Q: The target is a DUF302 domain-containing protein from Azonexaceae, possibly one domain of it: MVEAGDFRSTHEALVEAVEAEGLIVGAVIPFGRMLDRTAGALEAEMNPLVEAEIVQFCSAGLAWQMVVEDPGQIAFCPLSVAIYVTAAEPGRVTMVYRSTGGATPARIKAEALLFRLVERAAELARLRW
The starting design is a 63-residue minibinder: SAEIQLAVLFPNLPDTEESYQEALRIGEFFLKIAKGKYKFKIVREKDEETGLVTLIVYFSRLN

Backbone model:
Amino acid sequence: MVEAGDFRSTHEALVEAVEAEGLIVGAVIPFGRMLDRTAGALEAEMNPLVEAEIVQFCSAGLAWQMVVEDPGQIAFCPLSVAIYVTAAEPGRVTMVYRSTGGATPARIKAEALLFRLVERAAELARLRW
Amino acid sequence: SAEIQLAVLFPNLPDTEESYQEALRIGEFFLKIAKGKYKFKIVREKDEETGLVTLIVYFSRLN
Repeated sequence: MVEAGDFRSTHEALVEAVEAEGLIVGAVIPFGRMLDRTAGALEAEMNPLVEAEIVQFCSAGLAWQMVVEDPGQIAFCPLSVAIYVTAAEPGRVTMVYRSTGGATPARIKAEALLFRLVERAAELARLRW
Repeated sequence: SAEIQLAVLFPNLPDTEESYQEALRIGEFFLKIAKGKYKFKIVREKDEETGLVTLIVYFSRLN
């Protein structure tokens, strides 16, 4: 069973990992609460996410490199990591990101950064649990 | 006790061996970076309307 404190400390660990890379968290989207608030209007019966947040952050260097390579790569900015717990698996916190692939040097760098962030966040969160 | 899982999402790929091999390469590459502290599995989810697949590489700590 994941407790609210475990989810919160995982969020804090991710923010700490982002800041340790010299980056700034630009937004935190309370995605689980958003789904709960819209369920009635959309006639949804059940939110499968017990806890859910999306953490967004920017790297100016990667953004410049992305856009210089191809203006359409602005679609990868800002980078984001989602943190969630499902009702089906209440003992597990998951951090997930969408792969940026390996098509260009900037995408490869973004992929490595994203993995490094979630791996470090997981390490830090385990120390706090 | 709770556990932490990491996941990498590869959305909307052709349902081909090449797509699976791309996810596999990323999983194996990250195991090297993490010095073997993790194991991974690849989960395939197919959208029957489009025929496209989403591949998800899940990483779990070994200890």
Where do they meet?

A: The binder's first strand pairs with the target strand running from Arg92 to Arg98, making backbone hydrogen bonds to Val93, Met95 and Tyr97. Alongside lies a target helix bearing Phe115, Val118, Glu119 and Ala122, with Trp129 beyond its end. Every structure and every effect on binding here is computed, not measured.

Q: What does the mutant A2K/Q5E do?

A: It is predicted to stabilize the complex and becomes the parent. In the binder's opening loop, Ala2 touches only target Val2 and Trp129; lysine also reaches Met1 and forms a salt bridge with Asp6. On the first strand, Glu5 keeps glutamine's hydrogen bonds and adds a salt bridge to target Arg92. Both new charges meet an opposite one, so either could contribute.

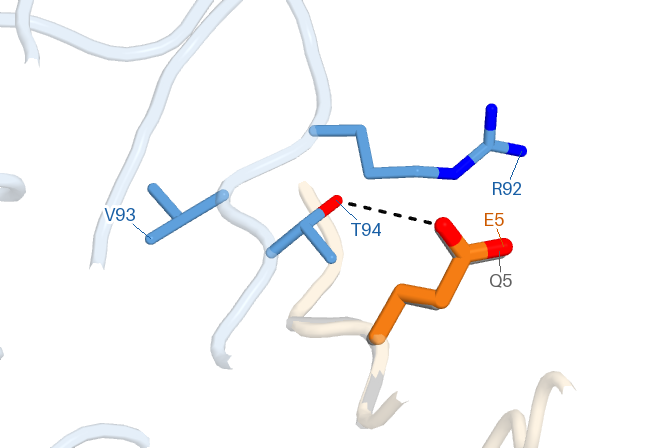
Q5E beside target Arg92, Val93 and Thr94, with the old side chain gray, the new one orange and the target's residues blue. Here and below, any dashes link polar atoms that lie close in one sampled model; the description keeps to bonds found in a majority of the models.

Q: And E22D/Y38R?

A: Predicted binding is reduced, so the parent stays. On the binder's second strand, Tyr38 rests against target Glu119 and hydrogen-bonds to Glu123; arginine trades this for a salt bridge to Glu119. In the binder's helix, shortening Glu22 removes a faint touch on target Gly101 and Gly102. Binder Arg61 also loses its salt bridge to target Glu123. The new charge pair apparently cannot cover these losses.

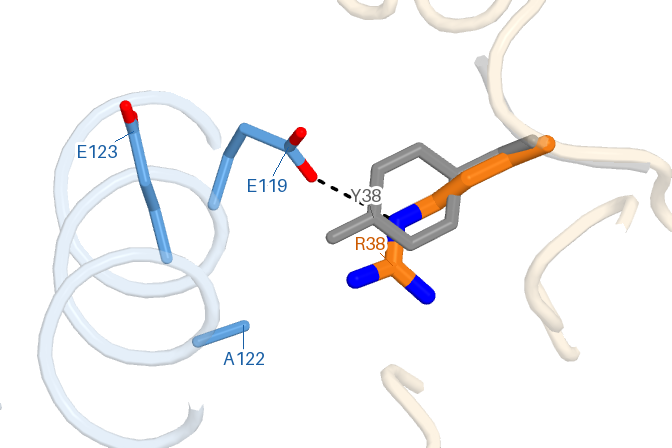
Y38R with target Glu119, Ala122 and Glu123.

Q: How does F30L/S60E fare?

A: Predicted binding is improved, and both mutations carry forward. Leu30, in the binder's helix, meets target Phe115 as phenylalanine does, while its neighbours Ile26, Phe29 and Ile33 gain contact with target Gly101, Ile108 and Ala112, respectively. The smaller side chain may let the helix settle closer. Position 60, on the third strand, has no lasting target contact either way, though its contribution cannot be separated.

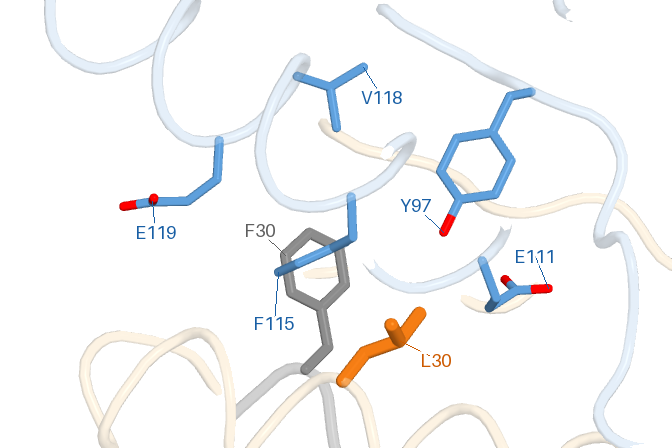
F30L among target Tyr97, Glu111, Phe115, Val118 and Glu119.

Q: What about V8F/A34M?

A: It is predicted to destabilize the complex severely and is dropped. Binder Phe8, on the pairing strand, touches target Tyr97 and Ser99 just as valine does. Met34, in the loop after the binder's helix, touches target Phe115 just as alanine does. These contacts do not explain the drop, though added bulk may crowd the interface.

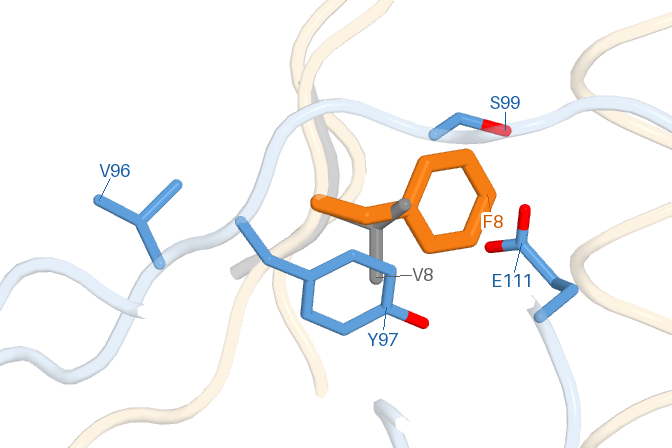
V8F near target Val96, Tyr97, Ser99 and Glu111.

Q: What happens with F29M/F59L?

A: Predicted binding is about the same, and the parent is kept. Binder Phe29 lies against target Ile108 and Ala112, whereas methionine meets Glu111 instead. Leu59, on the binder's third strand, preserves the contact with target Phe115. In this pairing, flexible or branched hydrophobic groups seem adequate substitutes for the rings.

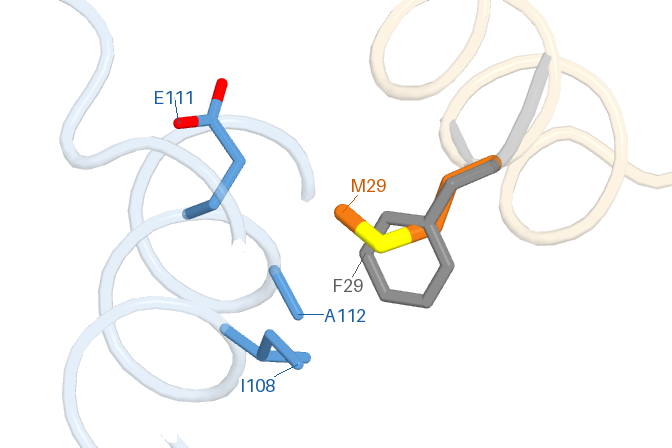
F29M with target Ile108, Glu111 and Ala112.

Q: And E5R/I26H?

A: This mutant is predicted to destabilize the complex and is set aside. Binder Arg5 finds a salt bridge with target Glu89 but puts a positive charge beside Arg92, formerly glutamate's partner. His26 keeps isoleucine's contact with target Gly101 and loses Glu111, while binder Phe29 leaves target Ile108 and Ala112. Repulsion and looser helix packing are both plausible causes.

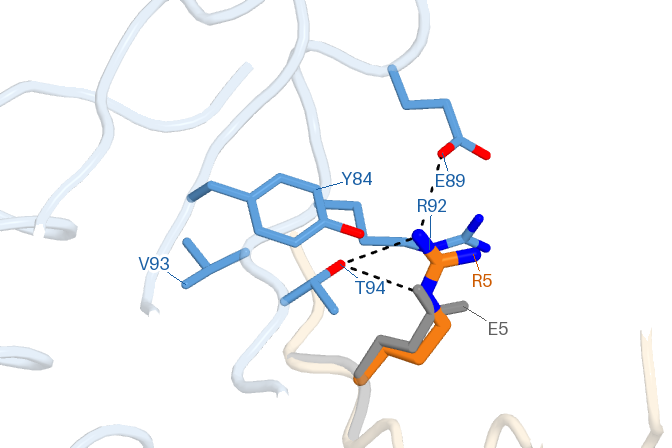
E5R among target Tyr84, Glu89, Arg92, Val93 and Thr94.

Q: What does E5Q/F10L give?

A: Predicted binding is improved, making this the parent. Returning to Gln5 gives up the salt bridge with target Arg92 but keeps the hydrogen bonds, so that bridge looks dispensable. Leu10, late in the pairing strand, touches target Ser99 as phenylalanine does. Elsewhere, the backbone of binder Lys35 and Gly36 gains hydrogen bonds to target Glu119, and binder Phe29 reaches target Glu111. The gain may reflect an overall adjustment in fit.

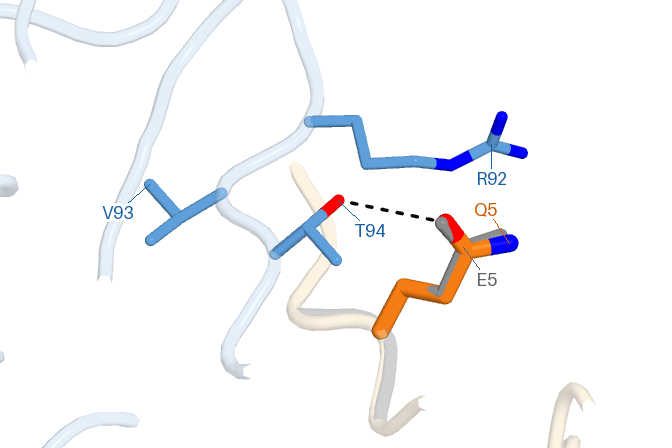
E5Q beside target Arg92, Val93 and Thr94.

Q: How about V8I/I26T?

A: Predicted binding is essentially unchanged, so neither mutation is adopted. Binder Ile8 keeps valine's contacts with target Tyr97 and Ser99 and extends to Phe115. Thr26 gives up isoleucine's contact with target Gly101 and only grazes Ser99 and Glu111. A modest enlargement at position 8 seems tolerable, though a gain and a loss could be cancelling.

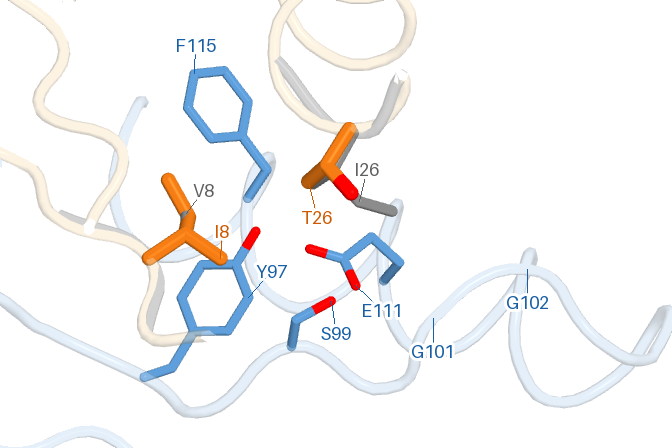
V8I and I26T with target Tyr97, Ser99, Gly101, Gly102, Glu111 and Phe115.

Q: And Q5E/L30N?

A: There is no clear change in predicted binding, and the parent stands. Binder Glu5 restores the salt bridge to target Arg92. Asn30 still touches target Phe115, as leucine does, and its amide hydrogen-bonds to Tyr97. Burying a polar group costs it contact with water, which may offset the new bond.

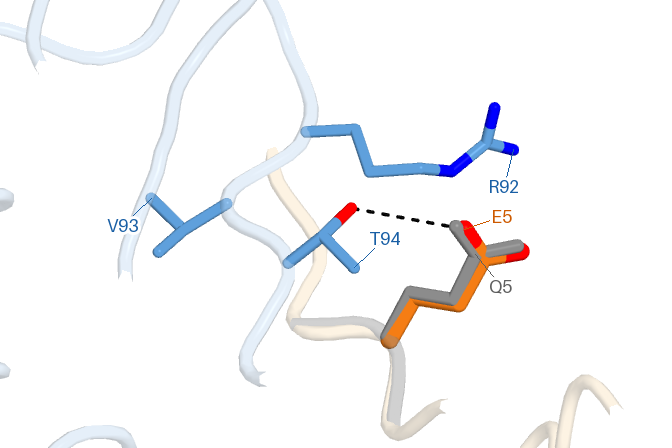
Q5E next to target Arg92, Val93 and Thr94.

Q: What is the effect of E3Q/I26N?

A: Predicted binding is sharply reduced, and the mutant is discarded. At the start of the pairing strand, Gln3 keeps the backbone bonds but replaces glutamate's salt bridge to target Arg92 with a hydrogen bond. Binder Asn26 exchanges isoleucine's contact with target Gly101 for a hydrogen bond to Glu111. Asparagine is a poor helix former, which may matter, but the pair does not isolate a cause.

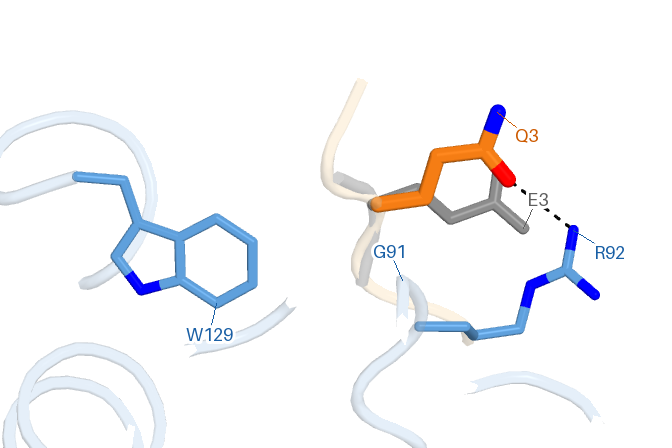
E3Q with target Gly91, Arg92 and Trp129.

Q: What about K2E/P11G?

A: The pair is predicted to destabilize the complex greatly and is not kept. Binder Lys2 touches target Met1, Val2 and Trp129 and pairs with Asp6; glutamate loses all of this and merely brushes Arg126. Binder Gly11 loses proline's contact with target Arg98 and makes the backbone more flexible. Both ends of the strand lose their hold, a likely reason for so large a drop.

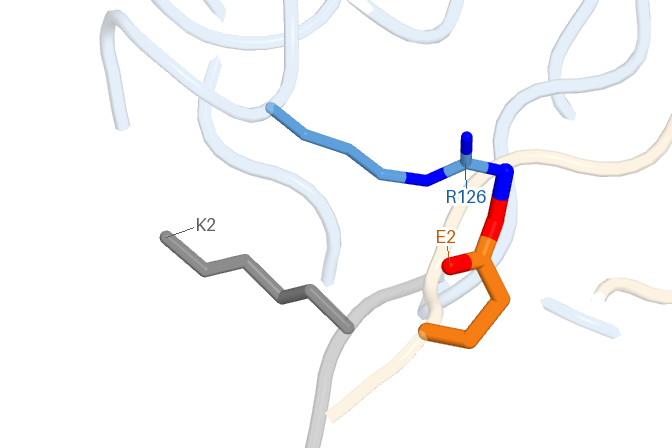
K2E near target Arg126, with the old binder laid onto the new pose.

Q: And L10M/A34E?

A: Predicted binding is reduced, leaving the parent in place. Binder Met10 makes only glancing contact with target Ser99, where leucine packs. Binder Ala34 hardly reaches target Phe115 and Glu119; glutamate presses on both, bringing two negative charges together. Binder Lys35 also loses its backbone bond to that Glu119, suggesting a disturbed loop.

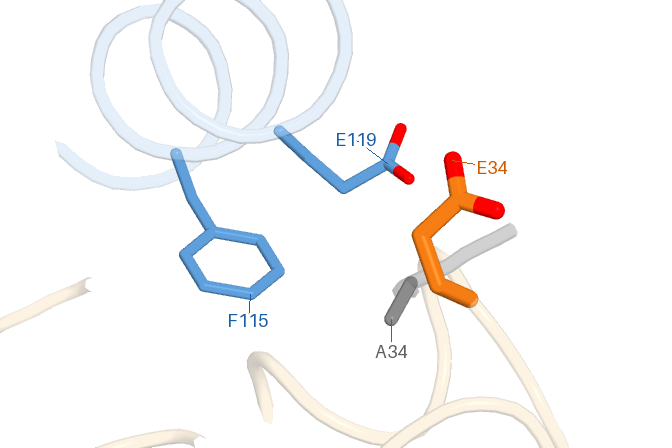
A34E beside target Phe115 and Glu119.

Q: How does I4V/K35M turn out?

A: It is predicted to destabilize the complex and goes no further. Binder Ile4 nestles among target Ala122, Ala125, Arg126 and Trp129, and the shorter valine no longer reaches Ala125. With Met35, the binder's hydrogen bonds from positions 35, 36 and 38 to target Glu119 disappear. Lysine bonds there through its backbone, so the substitution presumably shifts the loop. Either loss could matter.

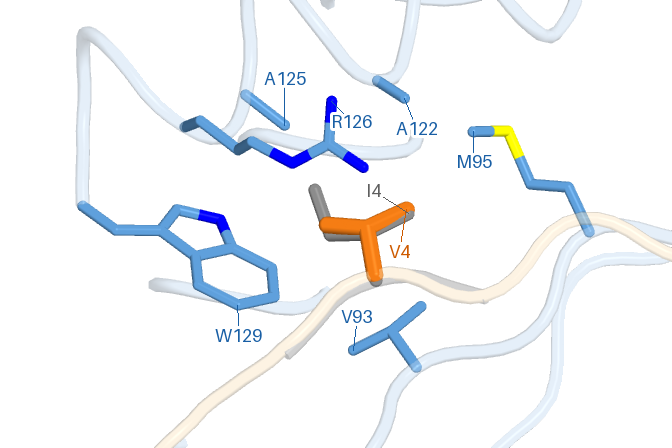
I4V among target Val93, Met95, Ala122, Ala125, Arg126 and Trp129.

Q: What does A7E/A34R do?

A: Predicted binding is reduced, and the parent remains. Binder Glu7 keeps alanine's backbone pairing and contact with target Val96 and also reaches Thr94, while binder Gln5 loses its hydrogen bond to that threonine. Binder Arg34, unlike alanine, packs against target Phe115 and forms a salt bridge with Glu119. Methionine, glutamate and arginine at position 34 all accompany losses, so size may matter more than charge, although each comes with another mutation.

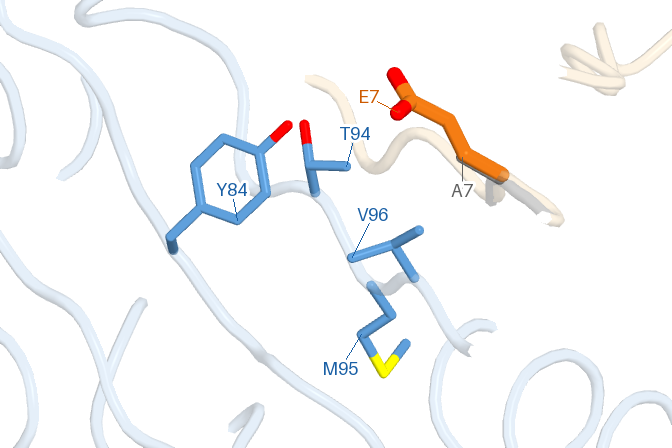
A7E with target Tyr84, Thr94, Met95 and Val96.

Q: And L9I/L30F?

A: Predicted binding is greatly reduced, so neither is retained. Binder Ile9 keeps leucine's backbone bonds to target Tyr97 and Ser99 and adds contact with Val96 and Arg98. Binder Phe30 extends beyond target Phe115 to Glu111 and Ala112, while binder Phe29 loses those two residues and Ile108. The ring may displace its neighbour, consistent with the earlier gain alongside Leu30, though Ile9 could share the blame.

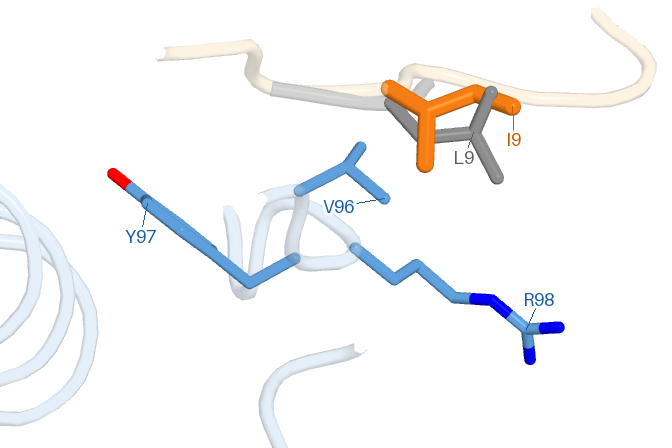
L9I against target Val96, Tyr97 and Arg98.

Q: What happens with E3A/L9M?

A: Predicted binding holds about level, and the parent is unchanged. Binder Ala3 loses glutamate's packing and salt bridge with target Arg92 but keeps the backbone bonds to Gly91 and Val93. Met9 pairs through its backbone just as leucine does. The main chain seems to do the work at these positions, which makes Asn26 the likelier cause of the E3Q/I26N result.

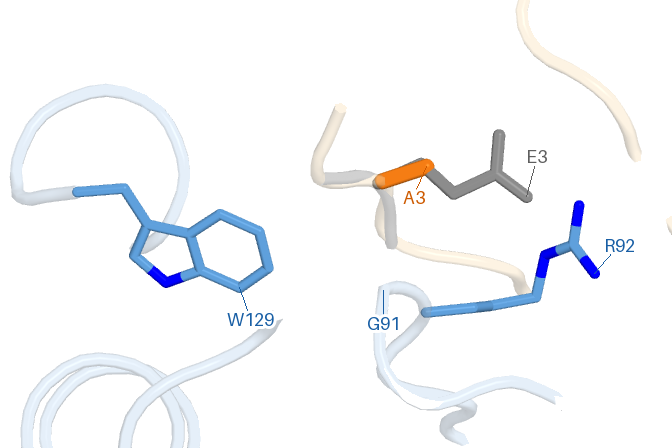
E3A with target Gly91, Arg92 and Trp129.

Q: How about L6V/L10Y?

A: The mutant is predicted to destabilize the complex and is not adopted. Binder Leu6 spans target Met95, Phe115, Val118 and Glu119, whereas valine reaches only Phe115 and Val118, probably underfilling a largely hydrophobic hollow. Binder Tyr10 touches target Ser99 as leucine does, gaining no new partner for its bulk.

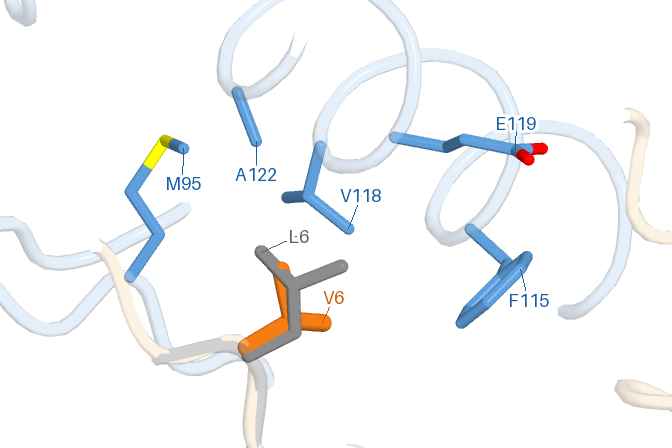
L6V among target Met95, Phe115, Val118, Glu119 and Ala122.

Q: Which design is best overall?

A: The parent formed by E5Q/F10L, which differs from the start by A2K/F10L/F30L/S60E. Its predicted binding is greatly improved over the start, and its interface is modelled with confidence.
Its sequence is: SKEIQLAVLLPNLPDTEESYQEALRIGEFLLKIAKGKYKFKIVREKDEETGLVTLIVYFERLN

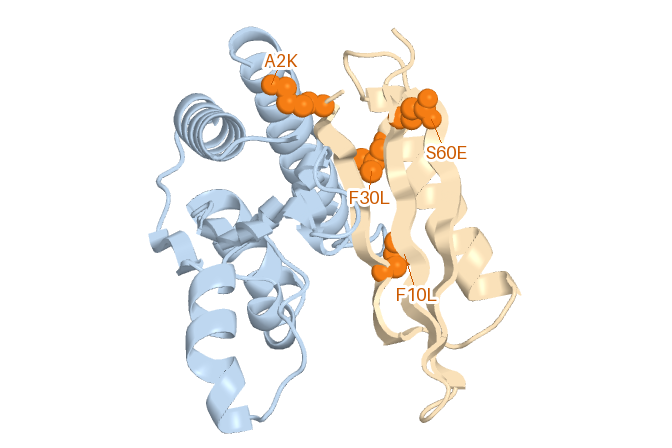
The whole final complex, with the target pale blue, the binder pale orange and the side chains that differ from the start as orange spheres.

Q: What does this target want from a binder?

A: The predictions favor a strand paired with the target's through the backbone of binder positions 3, 5, 7 and 9, with lysine at 2 beside target Asp6 and proline at 11 against target Arg98. They favor Ile4 near target Trp129 and Leu6 between target Met95 and Phe115, with moderately sized aliphatic side chains at 8 and 10. In the binder's helix, Leu30 on target Phe115 appears to leave room for Phe29 and Ile33. A small residue at 34 suits the following loop, where Lys35 and Gly36, along with Tyr38, hydrogen-bond to target Glu119. Salt bridges to target Arg92 appear optional.

Because the mutations come in pairs, the cautions are inferences. The predictions disfavor aromatic rings at binder positions 8, 10 and 30, valine at 4 or 6, long side chains at 34, asparagine or histidine at 26, a negative charge at 2 and a positive one at 5.